The surface covered by this nanobody lies on a STAS/SEC14 domain-containing protein from Tamlana. It consists mainly of one face of a helix and a nearby strand, both of which mix acidic and hydrophobic side chains.

Target sequence: MIKALDLEIGTVKIYKSHLIVEINEGETITEVSNNILIDIADAYYPIKPFVYITNRVNSYAVNPEVYAKTSKIPNLAGFSVVSTSNLSINNAEVEKLFINKPFEIFTDLNEAIIWAENIVTKYNKII

Starting nanobody: DVQLQASGGGSVQAGGSLRLSCVASQNISSFIFMGWYRQVPGSQRERVALISNDGTQIAGSVEGRFTISRDNAKNSIYLQMNNLKPEDSAVYYCRAFKRREYWGQGTQVTVSS

Backbone model:
């Protein structure tokens, strides 16, 4: 872990090639809050590829229209959701339809991290 | 609370240069990032540049013409704007992010042909 960020909407942990976002209970991710997360990612990964991991330990809502902007992030190599909640997993399956990037759902955070490392490695080899 | 004071705007002919400054009321090394945004009337603010401890990002529309930098001793960031064009005319806003975002009041840049 390179850095831990404490935000009003949640926490962001920055690693070499991935970030892990944990959104606070009861939040709604809108264009405004999603733009904050995009700006954080672009500030820490301005050149190199990275994977965005959302660790859904809390209940929160996402407006799926925000994923249009997420899909346009050039350095975003992949997006993953980690959750053990059936509701959150079902919601993530719907959200997957809105993002035009590699997208995977896991129940274990360690599996998402391994996937992120593989995705970044593959991304670099294609370039 | 973080207070931001932007300055350095003005009128310039196309091809000219300006340097914007933004002074923060706190130590900027503690911020997650700072940046410059611009807005023309009737449009949404657009990101121009970001800077953090880990690097910079420049919007594609101004790449090669604009440079962002910081001076931690002066609690300041700068936007060097070269080869200015009429479409660069806007109000330029400084932004800082710690736990939440903070905005400066903006400084007008006007580029005439």

Nothing here is measured in a laboratory: every structure is predicted, and every outcome is a computed ranking of the interface. Residues are numbered sequentially along each chain, without an antibody numbering scheme, and all substitutions are in the binder.

At the outset, D39 on the target helix forms salt bridges with binder R47 and R95 and a hydrogen bond with binder Y37. The binder's CDR1 and CDR2 loops cover the helix around target I40, A43 and Y44, while CDR3 meets the target strand at D6, L7 and E8. Each variant is made from, and compared with, the current lead, which is initially this starting design.

## Variant 1: F33Y/D54T/R99N

F33Y/D54T/R99N ranks far worse than the starting design. In the lead, F33 in CDR1 rests against target D39, I40 and A43, D54 in CDR2 meets target Y44, and R99 in CDR3 forms a salt bridge with target D6. The variant cannot be placed reliably on the target, so its contacts are unknown. A hydroxyl added near hydrophobic residues and the loss of a positive charge are both plausible costs.

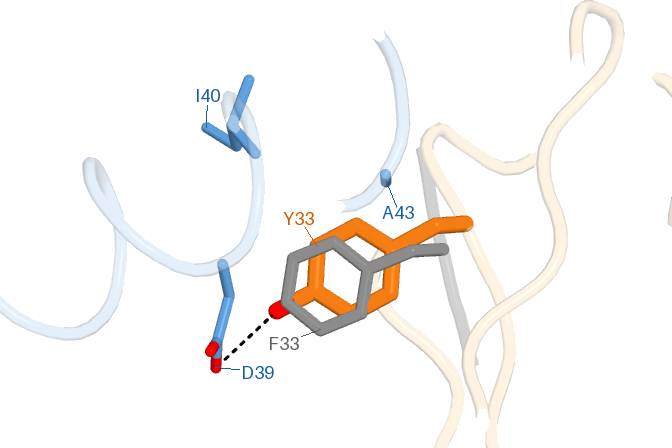
F33Y beside target D39, I40 and A43, with the old side chain in gray, the new one in orange and target residues in blue. Dashes in these pictures mark polar contacts in a single prediction; some don't hold up in repeat predictions, and the text doesn't count them.

## Variant 2: L50V/F97D/R99A

With L50V/F97D/R99A, the ranking is far worse, and no dependable binding geometry emerges. L50 in CDR2 normally touches target D39, and F97 in CDR3 covers target L7 and I36. Aspartate would bring a charge to that hydrophobic patch, while alanine gives up the salt bridge to target D6.

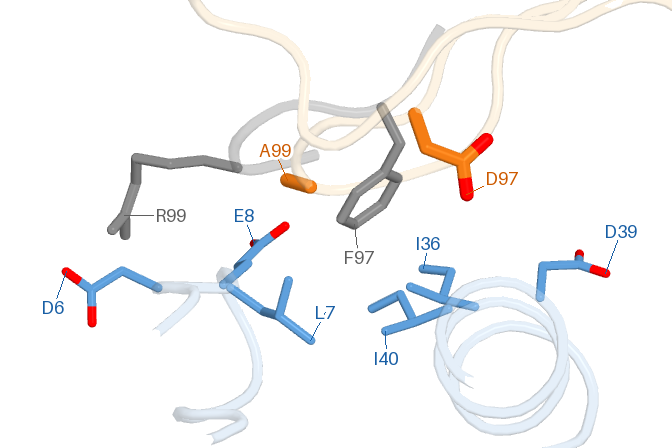
R99A and F97D with target D6, L7, E8 and I36.

## Variant 3: I32Y/L50S/T56V

I32Y/L50S/T56V ranks about the same as the lead and is not kept. In CDR1, tyrosine retains the isoleucine's contact with target L5, reaches target K3 and hydrogen-bonds to the backbone of target D6. In CDR2, the short serine loses touch with target D39, and position 56, which only grazed target P46, makes no lasting contact. Binder R47 also loses its salt bridge to target D39, so gains and losses may cancel.

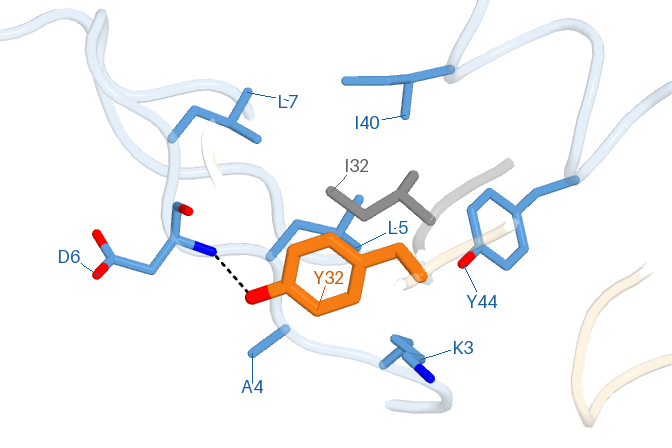
I32Y near target K3, L5 and D6.

## Variant 4: R99P

The single substitution R99P ranks worse, leaving the complex uncertain. The arginine pairs with target D6 through its side chain and with target E8 through a hydrogen bond between backbones. Proline has no charge, lacks a backbone NH and constrains the loop, any of which could disturb the fit along the strand.

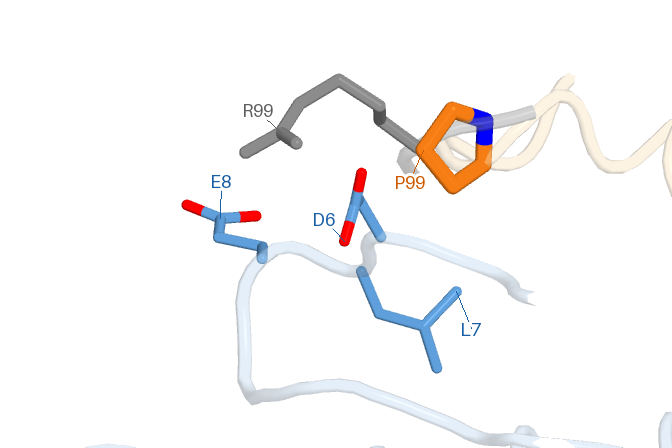
R99P alongside target D6, L7 and E8.

## Variant 5: D54W/R99V

Combining D54W/R99V gives a far worse ranking and no trustworthy model of the complex. Tryptophan may be too bulky for the spot beside target Y44, and valine cannot replace the arginine's attraction to target D6. The two effects cannot be separated here.

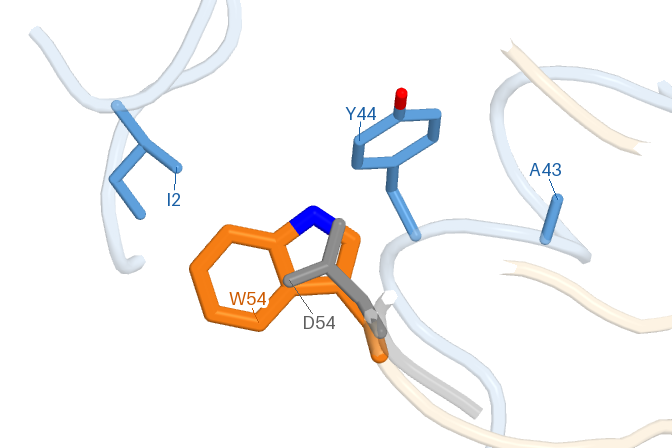
D54W near target I2, A43 and Y44.

## Variant 6: I32L/S52T/F97S

I32L/S52T/F97S ranks far worse, with its position on the target unresolved. In the lead, binder I32 touches target L5, and S52 in CDR2 hydrogen-bonds to the backbone of target A43. Their replacements are conservative, whereas F97S puts a small polar group opposite target L7 and I36. That makes F97S a reasonable suspect, though an unproven one.

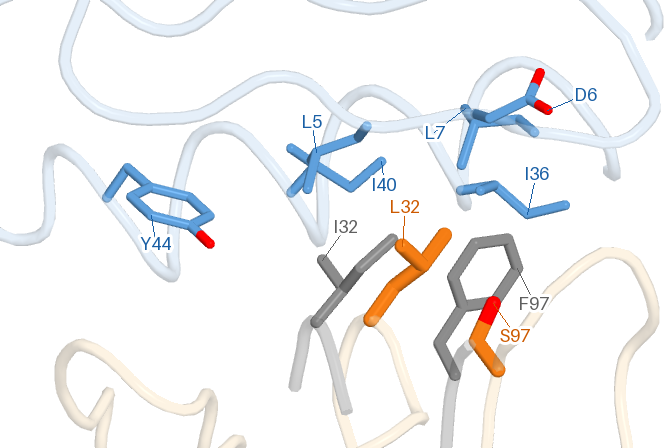
I32L and F97S with target L5, L7, I36 and I40.

## Variant 7: F33V/L50D/R99K

The variant F33V/L50D/R99K ranks far worse and has no reliable placement. Valine shrinks the binder's cover over the helix, and aspartate would put a negative charge next to target D39. Lysine preserves the charge that faces target D6, but in this company its suitability cannot be judged.

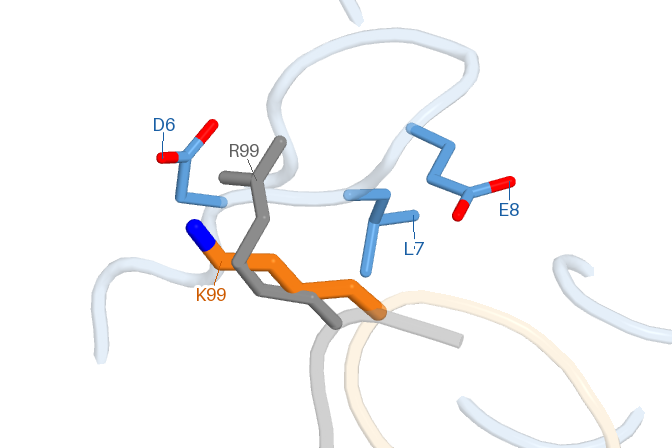
R99K beside target D6, L7 and E8.

## Variant 8: L50E/S52L/R95N

For L50E/S52L/R95N, the result is a far worse ranking. The predicted arrangement is too uncertain to read, but the old contacts suggest reasons. Target D39 would lose its salt bridge with R95 in CDR3 and gain an acidic neighbour at binder position 50. Leucine also lacks the serine hydroxyl that bonds to the backbone of target A43.

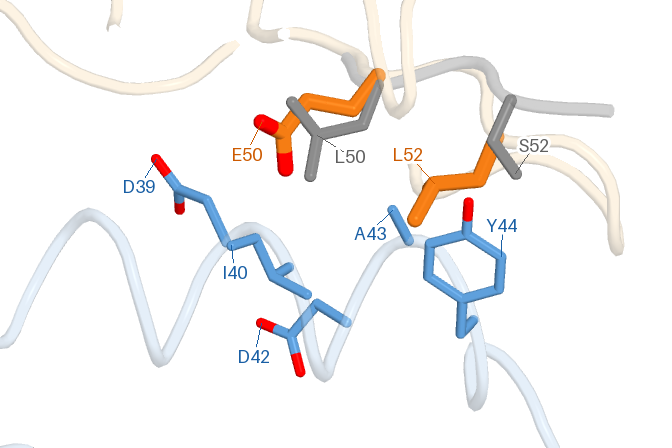
L50E and S52L, with the variant superimposed on the earlier design's pose, near target D39, D42 and A43.

## Variant 9: R95K

R95K ranks far better and becomes the current lead. Lysine keeps the salt bridge to target D39, using a compact amino group in place of the broad guanidinium. Elsewhere, framework Q44 gains a hydrogen bond to target E31, and binder S52 and D54 settle against target A43 and P46, respectively. The smaller side chain may let the binder sit more comfortably on the helix. Binder R99 loses its backbone bond to target E8, which suggests that this bond is dispensable.

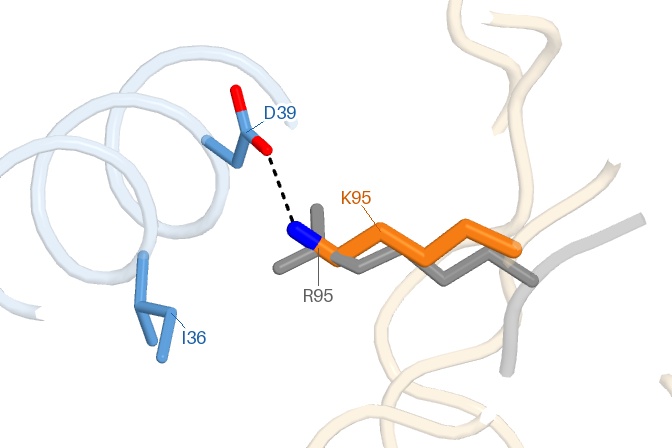
R95K with target I36 and D39.

## Variant 10: L50M

L50M leaves the ranking essentially unchanged, so the lead stands. Methionine touches target D39 and A43, just as leucine does. Binder Q57 and R99 gain hydrogen bonds to the target backbone at D42 and E8, while binder S52 lets go of target A43, in what looks like an even trade.

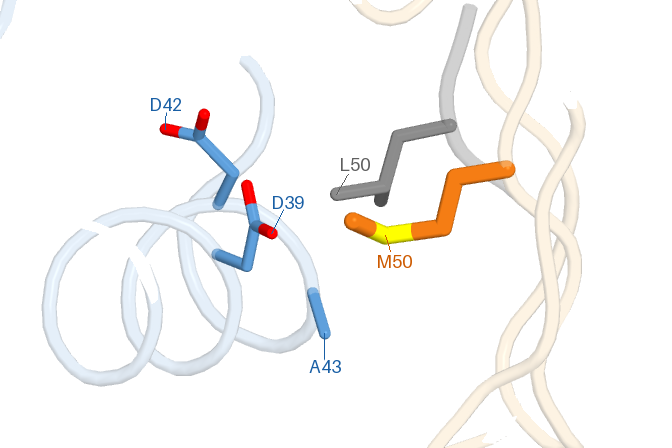
L50M against target D39, D42 and A43.

## Variant 11: F33L/D54E

F33L/D54E ranks worse than the current lead. Leucine keeps the ring's contacts with target D39, I40 and A43, while glutamate holds target Y44 but loses target P46. Binder I32 and S52 gain contacts on the helix, but hydrogen bonds from binder Q44 to target E31 and from binder Q57 to the backbone of target P46 disappear. These losses may outweigh the gains.

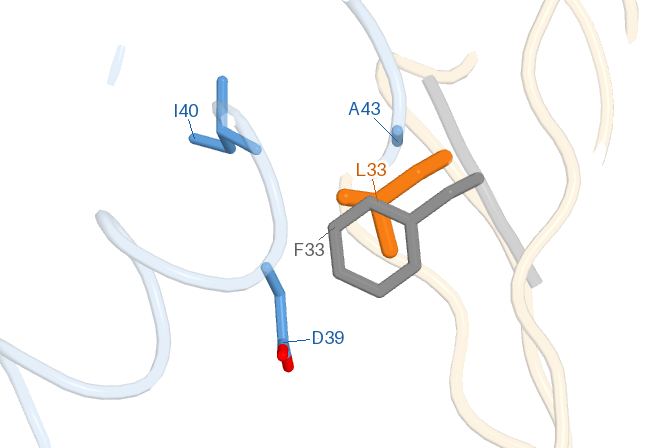
F33L facing target D39, I40 and A43.

## Variant 12: F33L/L50M

The pair F33L/L50M ranks far worse. Binder position 33 no longer reaches target A43, although methionine adds a contact with target D42. Binder I32 parts from target Y44, and binder Q44 and S52 lose their hydrogen bonds to the target. Because L50M alone is neutral, the comparison points to F33L as the costly change in this setting.

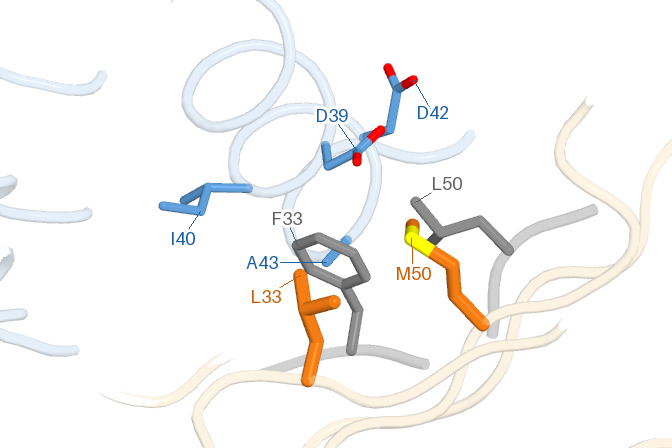
F33L and L50M with target D39, I40, D42 and A43.

## Variant 13: F33L/D54E/Q57I

A worse ranking follows from F33L/D54E/Q57I. Q57 in CDR2 lies against target D42 and P46 and hydrogen-bonds to the latter's backbone. Isoleucine, with no polar group in its side chain, keeps only target D42. Binder L33 and E54 lose target A43 and P46, respectively. Since F33L/D54E already ranks worse, the drop cannot be assigned to Q57I.

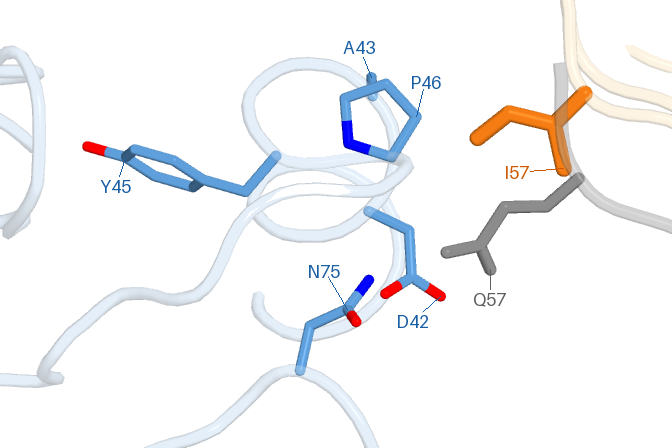
Q57I near target D42, A43 and P46.

## Variant 14: D54W/K95Y/R99V

D54W/K95Y/R99V ranks far worse and yields no convincing complex. It removes the positive charges that face target D39 and D6 and adds a large ring beside target Y44 and P46. Poorer charge matching is a likely factor, although D54W/R99V fares badly even without a change at position 95.

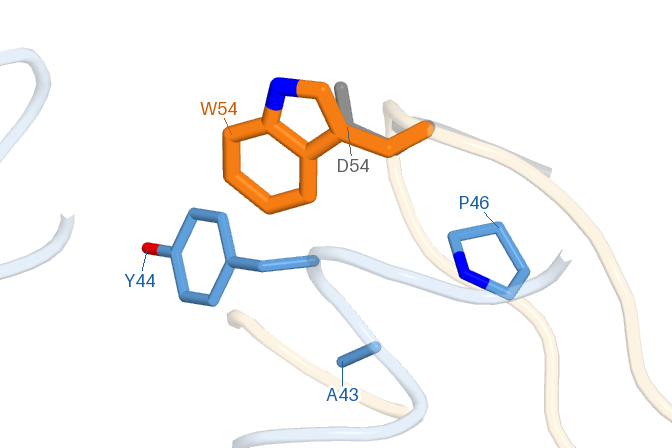
D54W, with the variant superimposed on the earlier design's pose, beside target A43, Y44 and P46.

## Variant 15: F31L/L50M/D54E

F31L/L50M/D54E ranks better, and all three substitutions join R95K in the current lead. Position 31 in CDR1 has no persistent target contact before or after. Binder position 50 shifts from target D39 and A43 to D42 and A43, and the longer acid at position 54 trades target P46 for A43 while keeping Y44. Binder R99 regains its backbone bond to target E8, but binder I32, F33 and S52 lose contacts with the helix. These exchanges do not clearly explain the gain, and no single substitution can be credited.

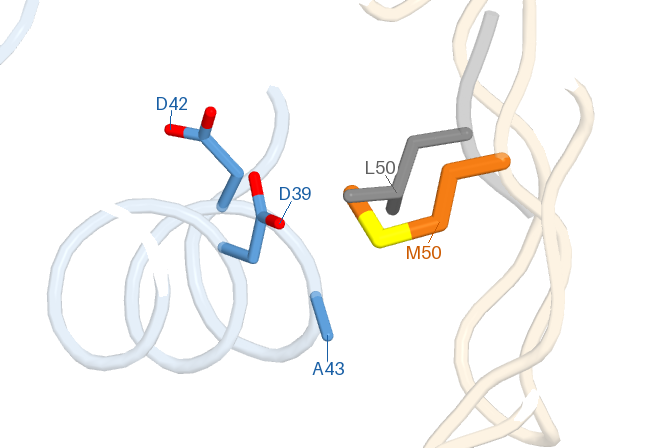
L50M beside target D39, D42 and A43.

## Variant 16: F33L

On its own, F33L ranks worse than the new lead. Both side chains touch target D39, and the visible losses lie elsewhere: binder Q44, R47 and Q57 give up contacts with target E31, D42 and P46, respectively. The smaller residue may subtly alter how the binder is seated.

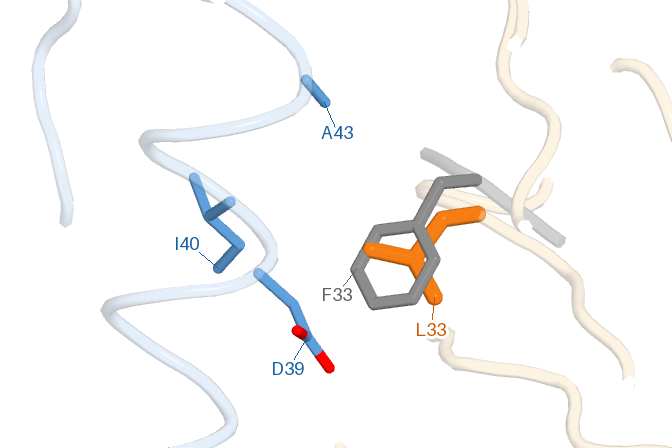
F33L with target D39, I40 and A43.

## Variant 17: F33L/K98E

With F33L/K98E, the design ranks far worse. Leucine still meets target D39, and position 98 in CDR3 only brushes target L7 as either residue. Binder F97 loses target I40, while binder M50 gains target D39. The drop is larger than for F33L alone, which implicates K98E, perhaps because a negative charge near an acidic surface is unfavourable even without close contact.

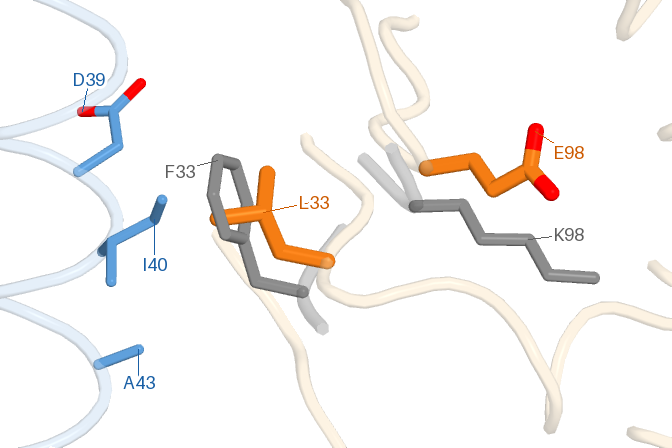
F33L and K98E, shown with target D39, I40 and A43.

## Variant 18: F33L/F97V

F33L/F97V ranks better and takes over as the current lead. Binder F97 covers target L7, I36 and I40, whereas valine only skims I36. Binder L33 now reaches target I40 as well as D39, and binder R99 gains contact with target E8, although binder Q44 loses its bond to target E31.

Since F33L alone ranks worse on the same lead, F97V makes the difference when leucine is present. One interpretation is that removing the second ring lets the leucine settle against the helix. F97V is not tried alone, so its benefit may depend on this pairing.

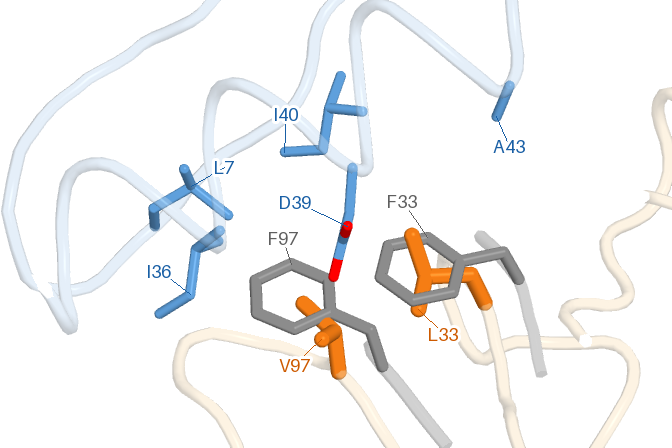
F33L and F97V with target L7, I36, D39 and I40.

## The resulting design

The best design overall is variant 18, which carries F31L/F33L/L50M/D54E/R95K/F97V. It ranks far better than the start, and its interface is predicted with confidence.

Final sequence: DVQLQASGGGSVQAGGSLRLSCVASQNISSLILMGWYRQVPGSQRERVAMISNEGTQIAGSVEGRFTISRDNAKNSIYLQMNNLKPEDSAVYYCKAVKRREYWGQGTQVTVSS

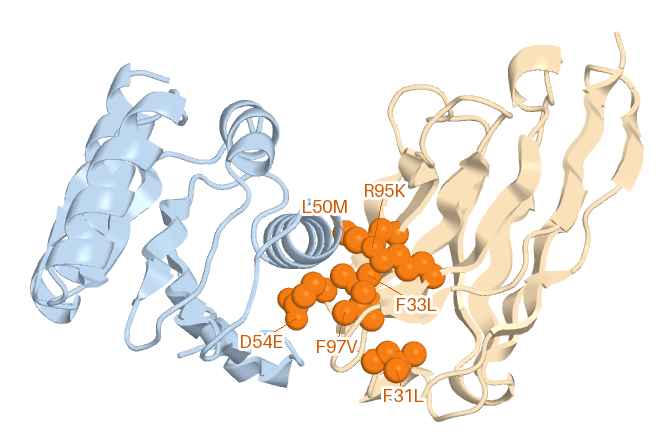
The whole final complex, with the target in pale blue, the binder in pale orange and side chains that differ from the start as orange spheres.

## What the target wants

The predictions favor positive charges opposite the acidic residues of both helix and strand. On the helix, target D39 is met by binder Y37, R47 and K95, with lysine clearly preferred over arginine at 95, and R47 also pairs with target D42. On the strand, binder R99 and R100 pair with target D6 and E8. Every variant that replaces R99 ranks worse or far worse, although only proline is tried in isolation.

Around these charges, the models favor hydrophobic side chains at binder positions 32, 33 and 50, covering target L5, I40 and A43. Binder E54 lies against target A43 and Y44, and binder Q57 supplies a hydrogen bond to the target backbone. Positions 33 and 97 are best chosen together, since leucine at 33 ranks well only alongside valine at 97.

The changes to avoid, inferred mostly from combined substitutions, are acidic residues at binder positions 50 or 98, small polar or acidic residues at 97, tryptophan at 54, and loss of the positive charge at 95 or 99.